# Swaps in a nanobody against a Tsukamurella thiol-disulfide isomerase

A loop aspartate stood out at this site on the Tsukamurella thiol-disulfide isomerase, offering a binder both a negative charge and a backbone to hydrogen-bond with. All structures and binding outcomes here were predicted, not measured.

Target sequence: MAVITLLTREGCGMCARAHDELTALRAEVPFDYEQVDVDAPGNTELRGEYGDMLPVVLLDGSTHSYWEVDVRRLRADLAT

Starting nanobody, numbered sequentially rather than by an antibody scheme: QVQLVESGGGLVQAGGSLRLSCAASGRTDSIISMGWFRQAPGKEREFVAAINYILNRPYYADSVKGRFTISRDNAKNTVYLQMNSLKPEDTAVYYCAASTLFGNVRRAEGYDYWGQGTQVTVSS

Backbone model:
Amino acid sequence: MAVITLLTREGCGMCARAHDELTALRAEVPFDYEQVDVDAPGNTELRGEYGDMLPVVLLDGSTHSYWEVDVRRLRADLAT
Amino acid sequence: QVQLVESGGGLVQAGGSLRLSCAASGRTDSIISMGWFRQAPGKEREFVAAINYILNRPYYADSVKGRFTISRDNAKNTVYLQMNSLKPEDTAVYYCAASTLFGNVRRAEGYDYWGQGTQVTVSS
Repeated sequence: MAVITLLTREGCGMCARAHDELTALRAEVPFDYEQVDVDAPGNTELRGEYGDMLPVVLLDGSTHSYWEVDVRRLRADLAT
Repeated sequence: QVQLVESGGGLVQAGGSLRLSCAASGRTDSIISMGWFRQAPGKEREFVAAINYILNRPYYADSVKGRFTISRDNAKNTVYLQMNSLKPEDTAVYYCAASTLFGNVRRAEGYDYWGQGTQVTVSS
């Protein structure tokens, strides 16, 4: 089963919207879902790589979108 | 450059266990993820398991989830595949792979370095 990872930060309004969109999509398409706080201890590399582009959606570790959820493209990629 | 050497393959009866190891050498500080793929005769290479080093997150093919566990030695450049409850359909050559890029861990195209493989044979 595909894994969707949402990279997020506390107090990020766009991240909260991305979470809501992914939660809604999960009701239609099965996937494992996790959120990762880029500011949590141990996440220095994530913060360095993605911290200016939040929210970030990863599909099985690959960058799928920045700043938003590309719901149509993500649904299509999950169907394969 | 990165070199990968697999070990731990062999012959085992169904229901048994094996532990594969993959030792990485060379420019190992550039590795983003490591994975295991397998190929049976006449079949396409298929994903088994991977670990993303940045997320510290394992990934599994549905066919092995709950039976196989991928892990790594944080002090060493070694990745392990613990294979439990082995079935005859697990018979294949198992390949270790490493990626220095942020690619999809389930796809072979996401990996730039490959080992030579180790045979696993599960008998009835």

## Arginine 57 to tyrosine

The binder's Arg57, in CDR2, lay against target Val3 and formed a salt bridge with target Glu34. In the model, the swap left the binder about as sticky as before. Tyrosine kept the packing and hydrogen-bonded to Glu34, perhaps compensating for the bridge. The starting design remained the running best.

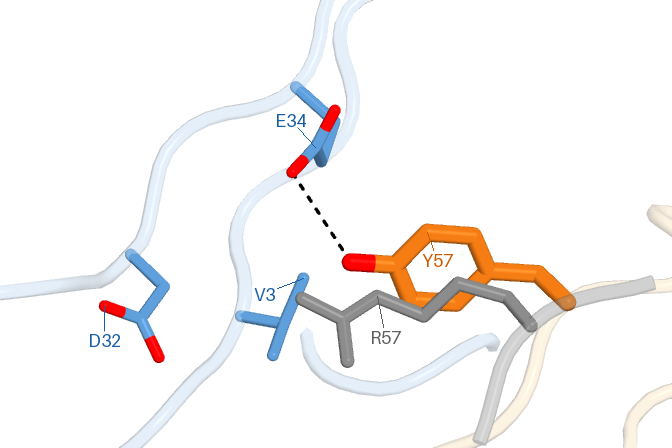
Arginine 57 (gray) to tyrosine (orange), with target Val3, Asp32 and Glu34 (blue). In every panel, a dashed line is a polar contact in that particular model; the description keeps to bonds found in a majority of the models.

## Tyrosine 59 to histidine

Tyr59 in CDR2 rested on target Val3 and Asp60. This variant's predicted affinity was lower than the running best's. It could not be placed reliably, though the smaller ring may have covered those residues less well.

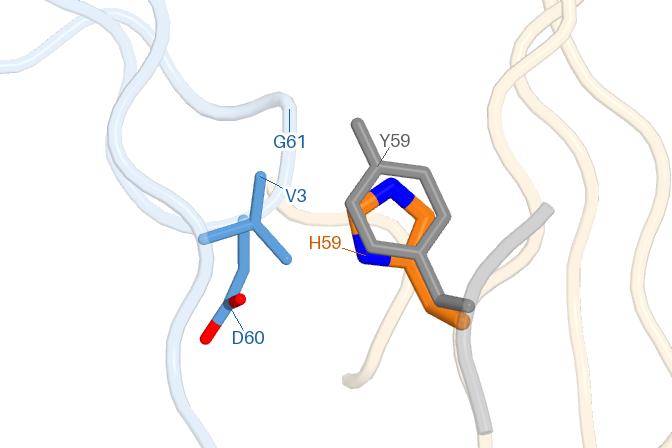
Tyrosine 59 to histidine, with target Val3, Asp60 and Gly61.

## Tyrosine 59 to arginine, phenylalanine 102 to leucine, asparagine 104 to serine, arginine 106 to methionine

Besides Tyr59, these swaps reached CDR3, where Phe102 touched target Glu49, Asn104 grazed the target's Asp60 region, and Arg106 salt-bridged Asp60. The interface was predicted to bind worse. Its geometry was uncertain, and the lost charge at 106 was only one possible cause.

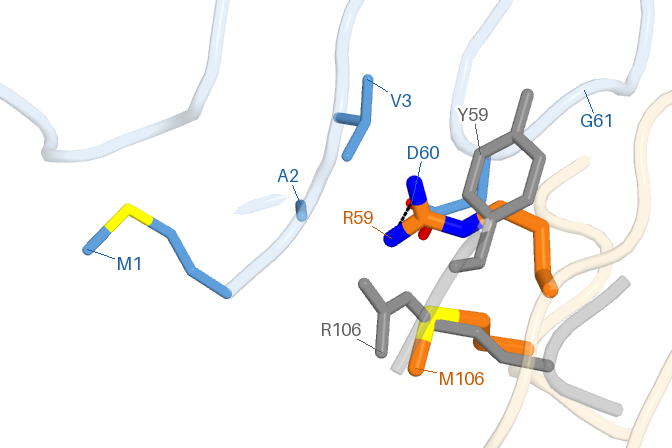
Tyrosine 59 to arginine and arginine 106 to methionine, with target Met1, Val3 and Asp60.

## Tyrosine 59 to asparagine

This swap removed the binder's ring from target Val3 and Asp60. It rendered the modelled binder less sticky. No dependable pose emerged, but like histidine, asparagine probably offered too little packing surface.

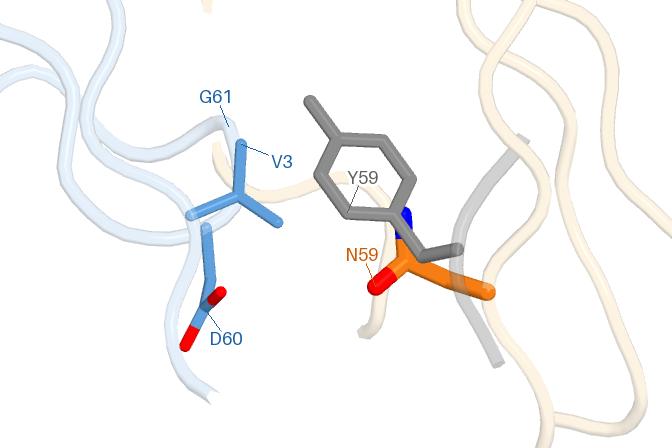
Tyrosine 59 to asparagine, with target Val3, Asp60 and Gly61.

## Asparagine 52 to histidine

Asn52 in CDR2 only brushed target Gly61. The variant's computed affinity was far higher, and it became the running best. Histidine also just grazed Gly61, so the contacts did not explain the gain.

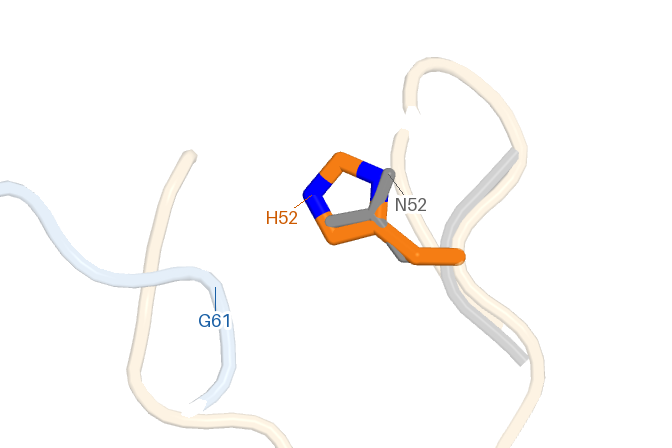
Asparagine 52 to histidine, with target Gly61.

## Isoleucine 54 to threonine, arginine 57 to leucine, tyrosine 59 to arginine, arginine 106 to histidine

Ile54 in CDR2 leaned on the target's helical Glu45 and Leu46, while Arg57 engaged target Glu34, and Tyr59 and Arg106 met target Asp60. The interface was expected to bind far worse. No pose was trustworthy, plausibly because both salt-bridging arginines had been replaced.

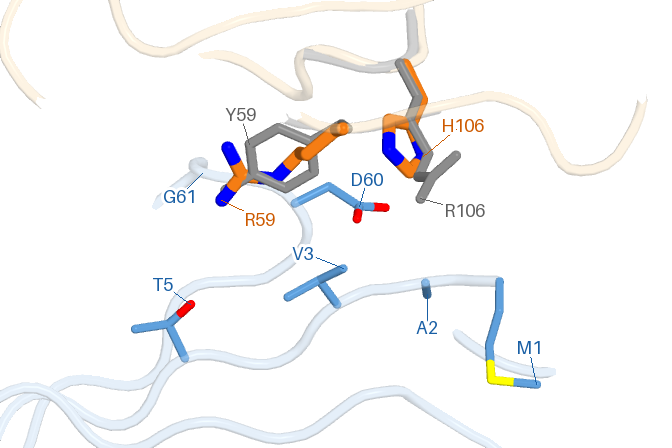
Tyrosine 59 to arginine and arginine 106 to histidine, overlaid on the earlier pose with target Val3 and Asp60.

## Leucine 55 to isoleucine

Leu55 in CDR2 nestled against target Leu46 and Leu58. The swap made the binder less sticky in the prediction. Isoleucine kept Leu58 but traded Leu46 for target Gly61, suggesting that branching nearer the backbone fitted this hydrophobic patch less well.

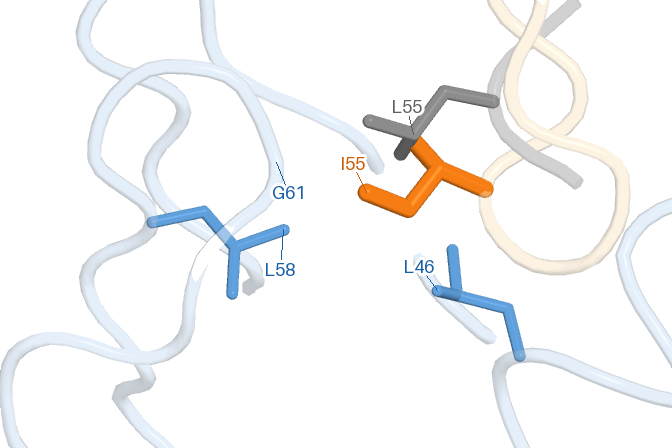
Leucine 55 to isoleucine, with target Leu46, Leu58 and Gly61.

## Tyrosine 59 to glycine, phenylalanine 102 to leucine, asparagine 104 to proline, arginine 106 to tyrosine

Binder Tyr59, Asn104 and Arg106 gathered around target Asp60, and Phe102 now touched target Glu49 and Tyr50. Predicted affinity fell far below the running best's. The pose was unresolved; beyond removing a ring and a charge around Asp60, the swaps may have altered backbone shape.

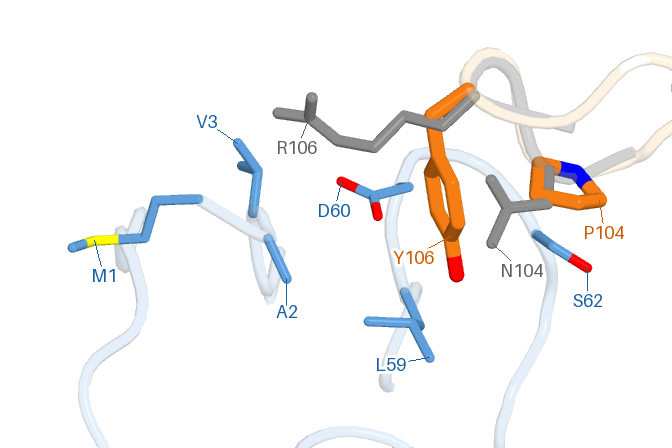
Arginine 106 to tyrosine and asparagine 104 to proline, overlaid on the earlier pose with target Asp60 and Ser62.

## Histidine 52 to leucine, arginine 57 to tyrosine, phenylalanine 102 to glycine, arginine 106 to aspartate

Binder His52 skimmed target Gly61, Phe102 met the target helix, and the arginines paired with target Glu34 and Asp60. The modelled interface bound far worse. It lacked a reliable pose, and repulsion between binder Asp106 and target Asp60 was one candidate explanation.

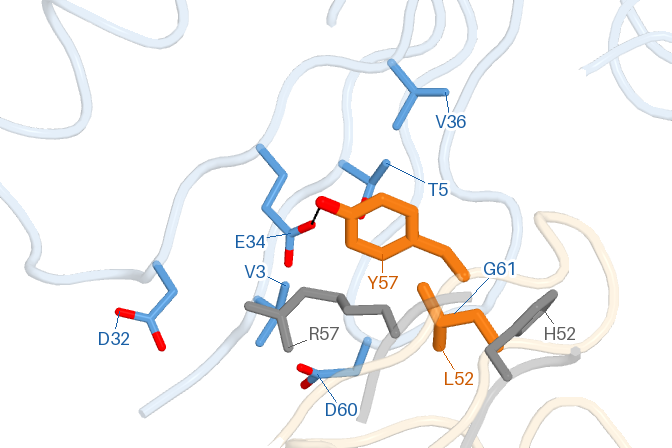
Arginine 57 to tyrosine and histidine 52 to leucine, with target Glu34 and Gly61.

## Isoleucine 54 to leucine

Binder Ile54 sat against target Glu45 and Leu46. The swap rendered the binder stickier in the model and was carried forward. Leucine touched target Leu46 and Glu49, while binder His52, Phe102 and Asn104 gained contacts around the target's Asp60 loop, suggesting a snugger overall fit.

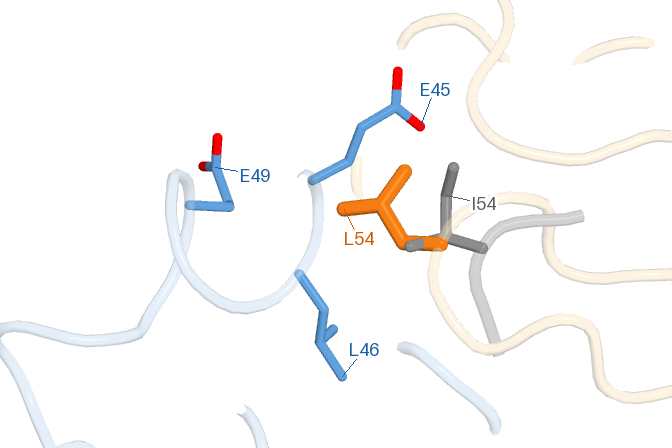
Isoleucine 54 to leucine, with target Glu45, Leu46 and Glu49.

## Phenylalanine 102 to aspartate

Binder Phe102 lay on target Glu49 and Tyr50, its backbone hydrogen-bonded to target Ser62. Predicted affinity was higher, making this variant the running best. Aspartate left the helix, kept the Ser62 bond, and hydrogen-bonded to target Thr63 at both backbone and side chain. These polar contacts apparently outweighed the ring's packing.

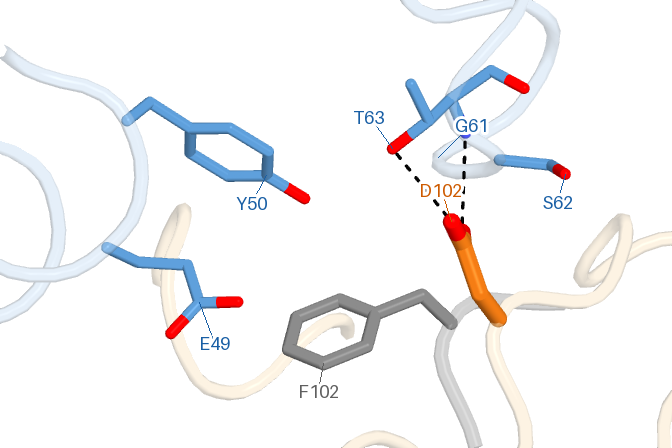
Phenylalanine 102 to aspartate, with target Glu49, Tyr50, Ser62 and Thr63.

## Isoleucine 32 to tryptophan, arginine 106 to lysine, alanine 108 to leucine, glycine 110 to serine

Of these binder residues, only Arg106 had steady contacts, with target Asp60 and the Met1 backbone. The interface was computed to bind better, and all four swaps were kept. Trp32 in CDR1 reached target Glu49, lysine preserved arginine's contacts, and Leu108 and Ser110 found no steady partner. The added packing may have helped, but no variant isolated it.

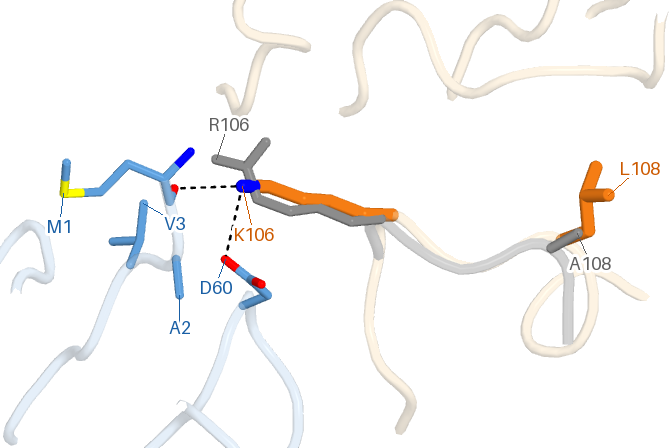
Arginine 106 to lysine and alanine 108 to leucine, with target Met1 and Asp60.

## Leucine 55 to phenylalanine, tyrosine 59 to serine, glycine 103 to serine, lysine 106 to histidine

Binder Leu55 covered target Leu46 and Leu58, while Tyr59 and Lys106 held the target's Asp60 loop and Gly103 brushed it. The swaps left the modelled binder far less sticky. With no credible pose, crowding at 55 and lost loop contacts remained guesses.

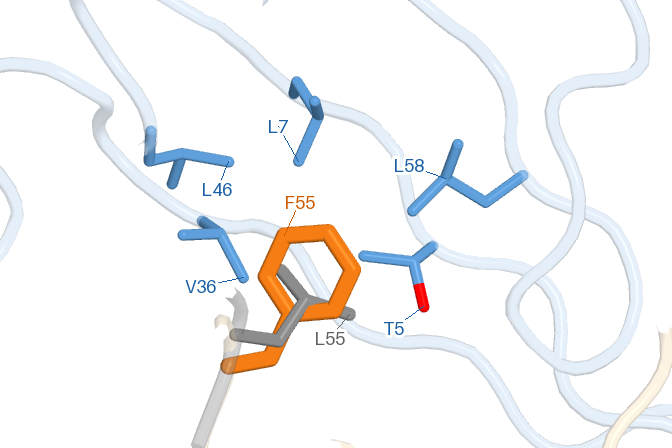
Leucine 55 to phenylalanine, with target Leu46 and Leu58.

## Arginine 57 to glutamate

Binder Arg57 still touched target Val3 and salt-bridged target Glu34. This variant's expected affinity was far lower. Glutamate put a negative charge beside Glu34, and binder Trp32 lost target Glu49. Since neutral tyrosine had been tolerated earlier, repulsion seemed a likelier cause than the missing bridge alone.

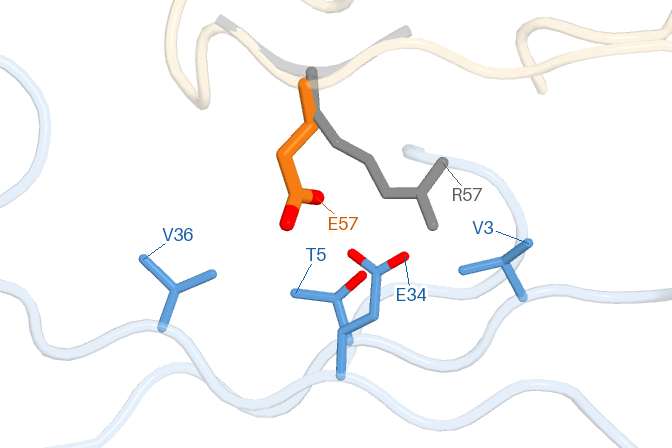
Arginine 57 to glutamate, with target Val3 and Glu34.

## Arginine 57 to tyrosine, tyrosine 59 to phenylalanine, aspartate 102 to asparagine, valine 105 to histidine

These binder residues bonded to target Glu34, Gly61, Thr63 and Asp60 respectively, Val105 through its backbone. The interface was predicted to bind far worse. No firm pose was available to explain why, though phenylalanine lacks tyrosine's hydrogen-bonding hydroxyl.

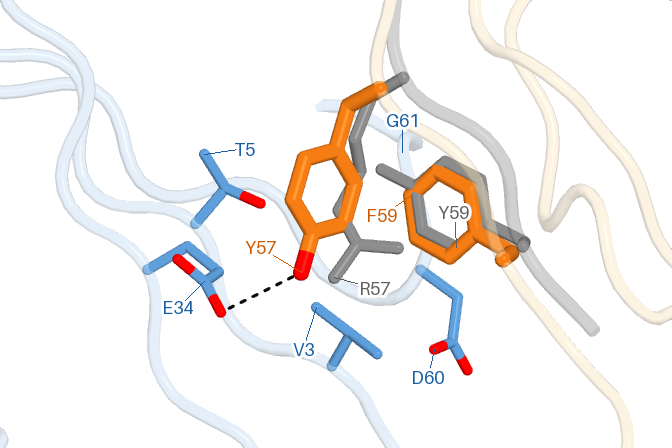
Tyrosine 59 to phenylalanine and arginine 57 to tyrosine, with target Val3, Glu34 and Gly61.

## Leucine 54 to lysine, leucine 55 to threonine, aspartate 102 to tyrosine, lysine 106 to leucine

The binder's leucines lined the target helix, Asp102 bonded to target Thr63, and Lys106 paired with target Asp60. In the prediction, the binder became far less sticky. Its placement was uncertain, but both hydrophobic packing and polar pairing probably suffered.

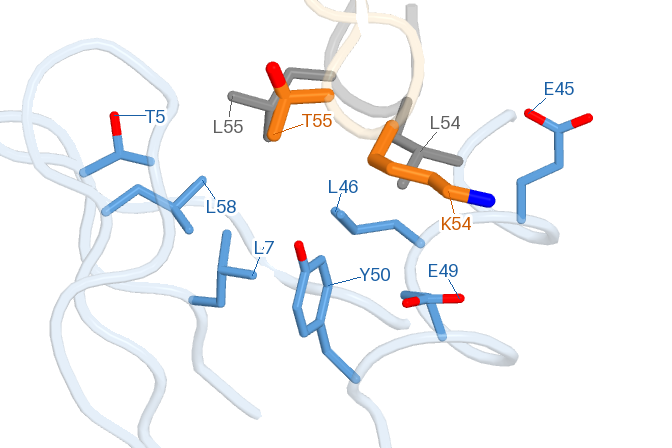
Leucine 54 to lysine and leucine 55 to threonine, with target Leu46, Glu49 and Leu58.

## Tryptophan 32 to leucine, histidine 52 to threonine, arginine 57 to isoleucine, lysine 106 to glutamine

Binder Trp32 touched target Glu49, His52 now hydrogen-bonded to the target's Gly61 backbone, and Arg57 and Lys106 supplied salt bridges. Computed affinity was far lower than the running best's. No convincing pose appeared, possibly because target Glu34 and Asp60 had both lost their positive partners.

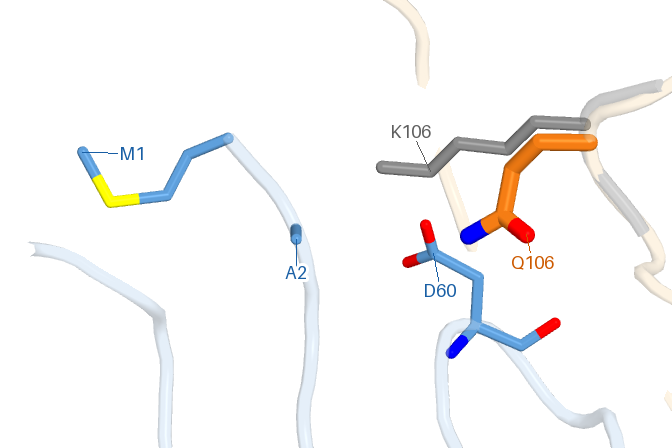
Lysine 106 to glutamine, overlaid on the earlier pose with target Met1, Ala2 and Asp60.

## The resulting design and what the target wants

The overall best carried Trp32, His52, Leu54, Asp102, Lys106, Leu108 and Ser110. It was predicted to bind far better than the start, with a confidently modelled interface.

Final sequence: QVQLVESGGGLVQAGGSLRLSCAASGRTDSIWSMGWFRQAPGKEREFVAAIHYLLNRPYYADSVKGRFTISRDNAKNTVYLQMNSLKPEDTAVYYCAASTLDGNVKRLESYDYWGQGTQVTVSS

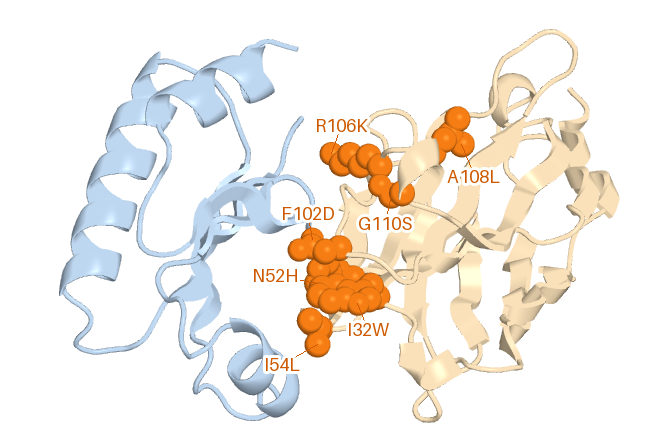
The final complex, with the target pale blue, the binder pale orange and changed side chains as orange spheres.

The predictions favored positive side chains opposite the target's acids: lysine or arginine at binder position 106 for Asp60, and arginine at 57 for Glu34, where a hydrogen-bonding tyrosine also served as a lone swap. Around the target's Asp60 loop, they favored histidine at 52 and tyrosine at 59, both reaching the Gly61 backbone, and aspartate at 102 for target Thr63. Along the target helix, they preferred leucine over isoleucine at 54 and 55, with tryptophan at 32 a possible help.

They disfavored a negative charge at 57 and smaller polar residues at 59. Every variant that removed the positive charge at 106 was also predicted to bind worse, although always alongside other swaps.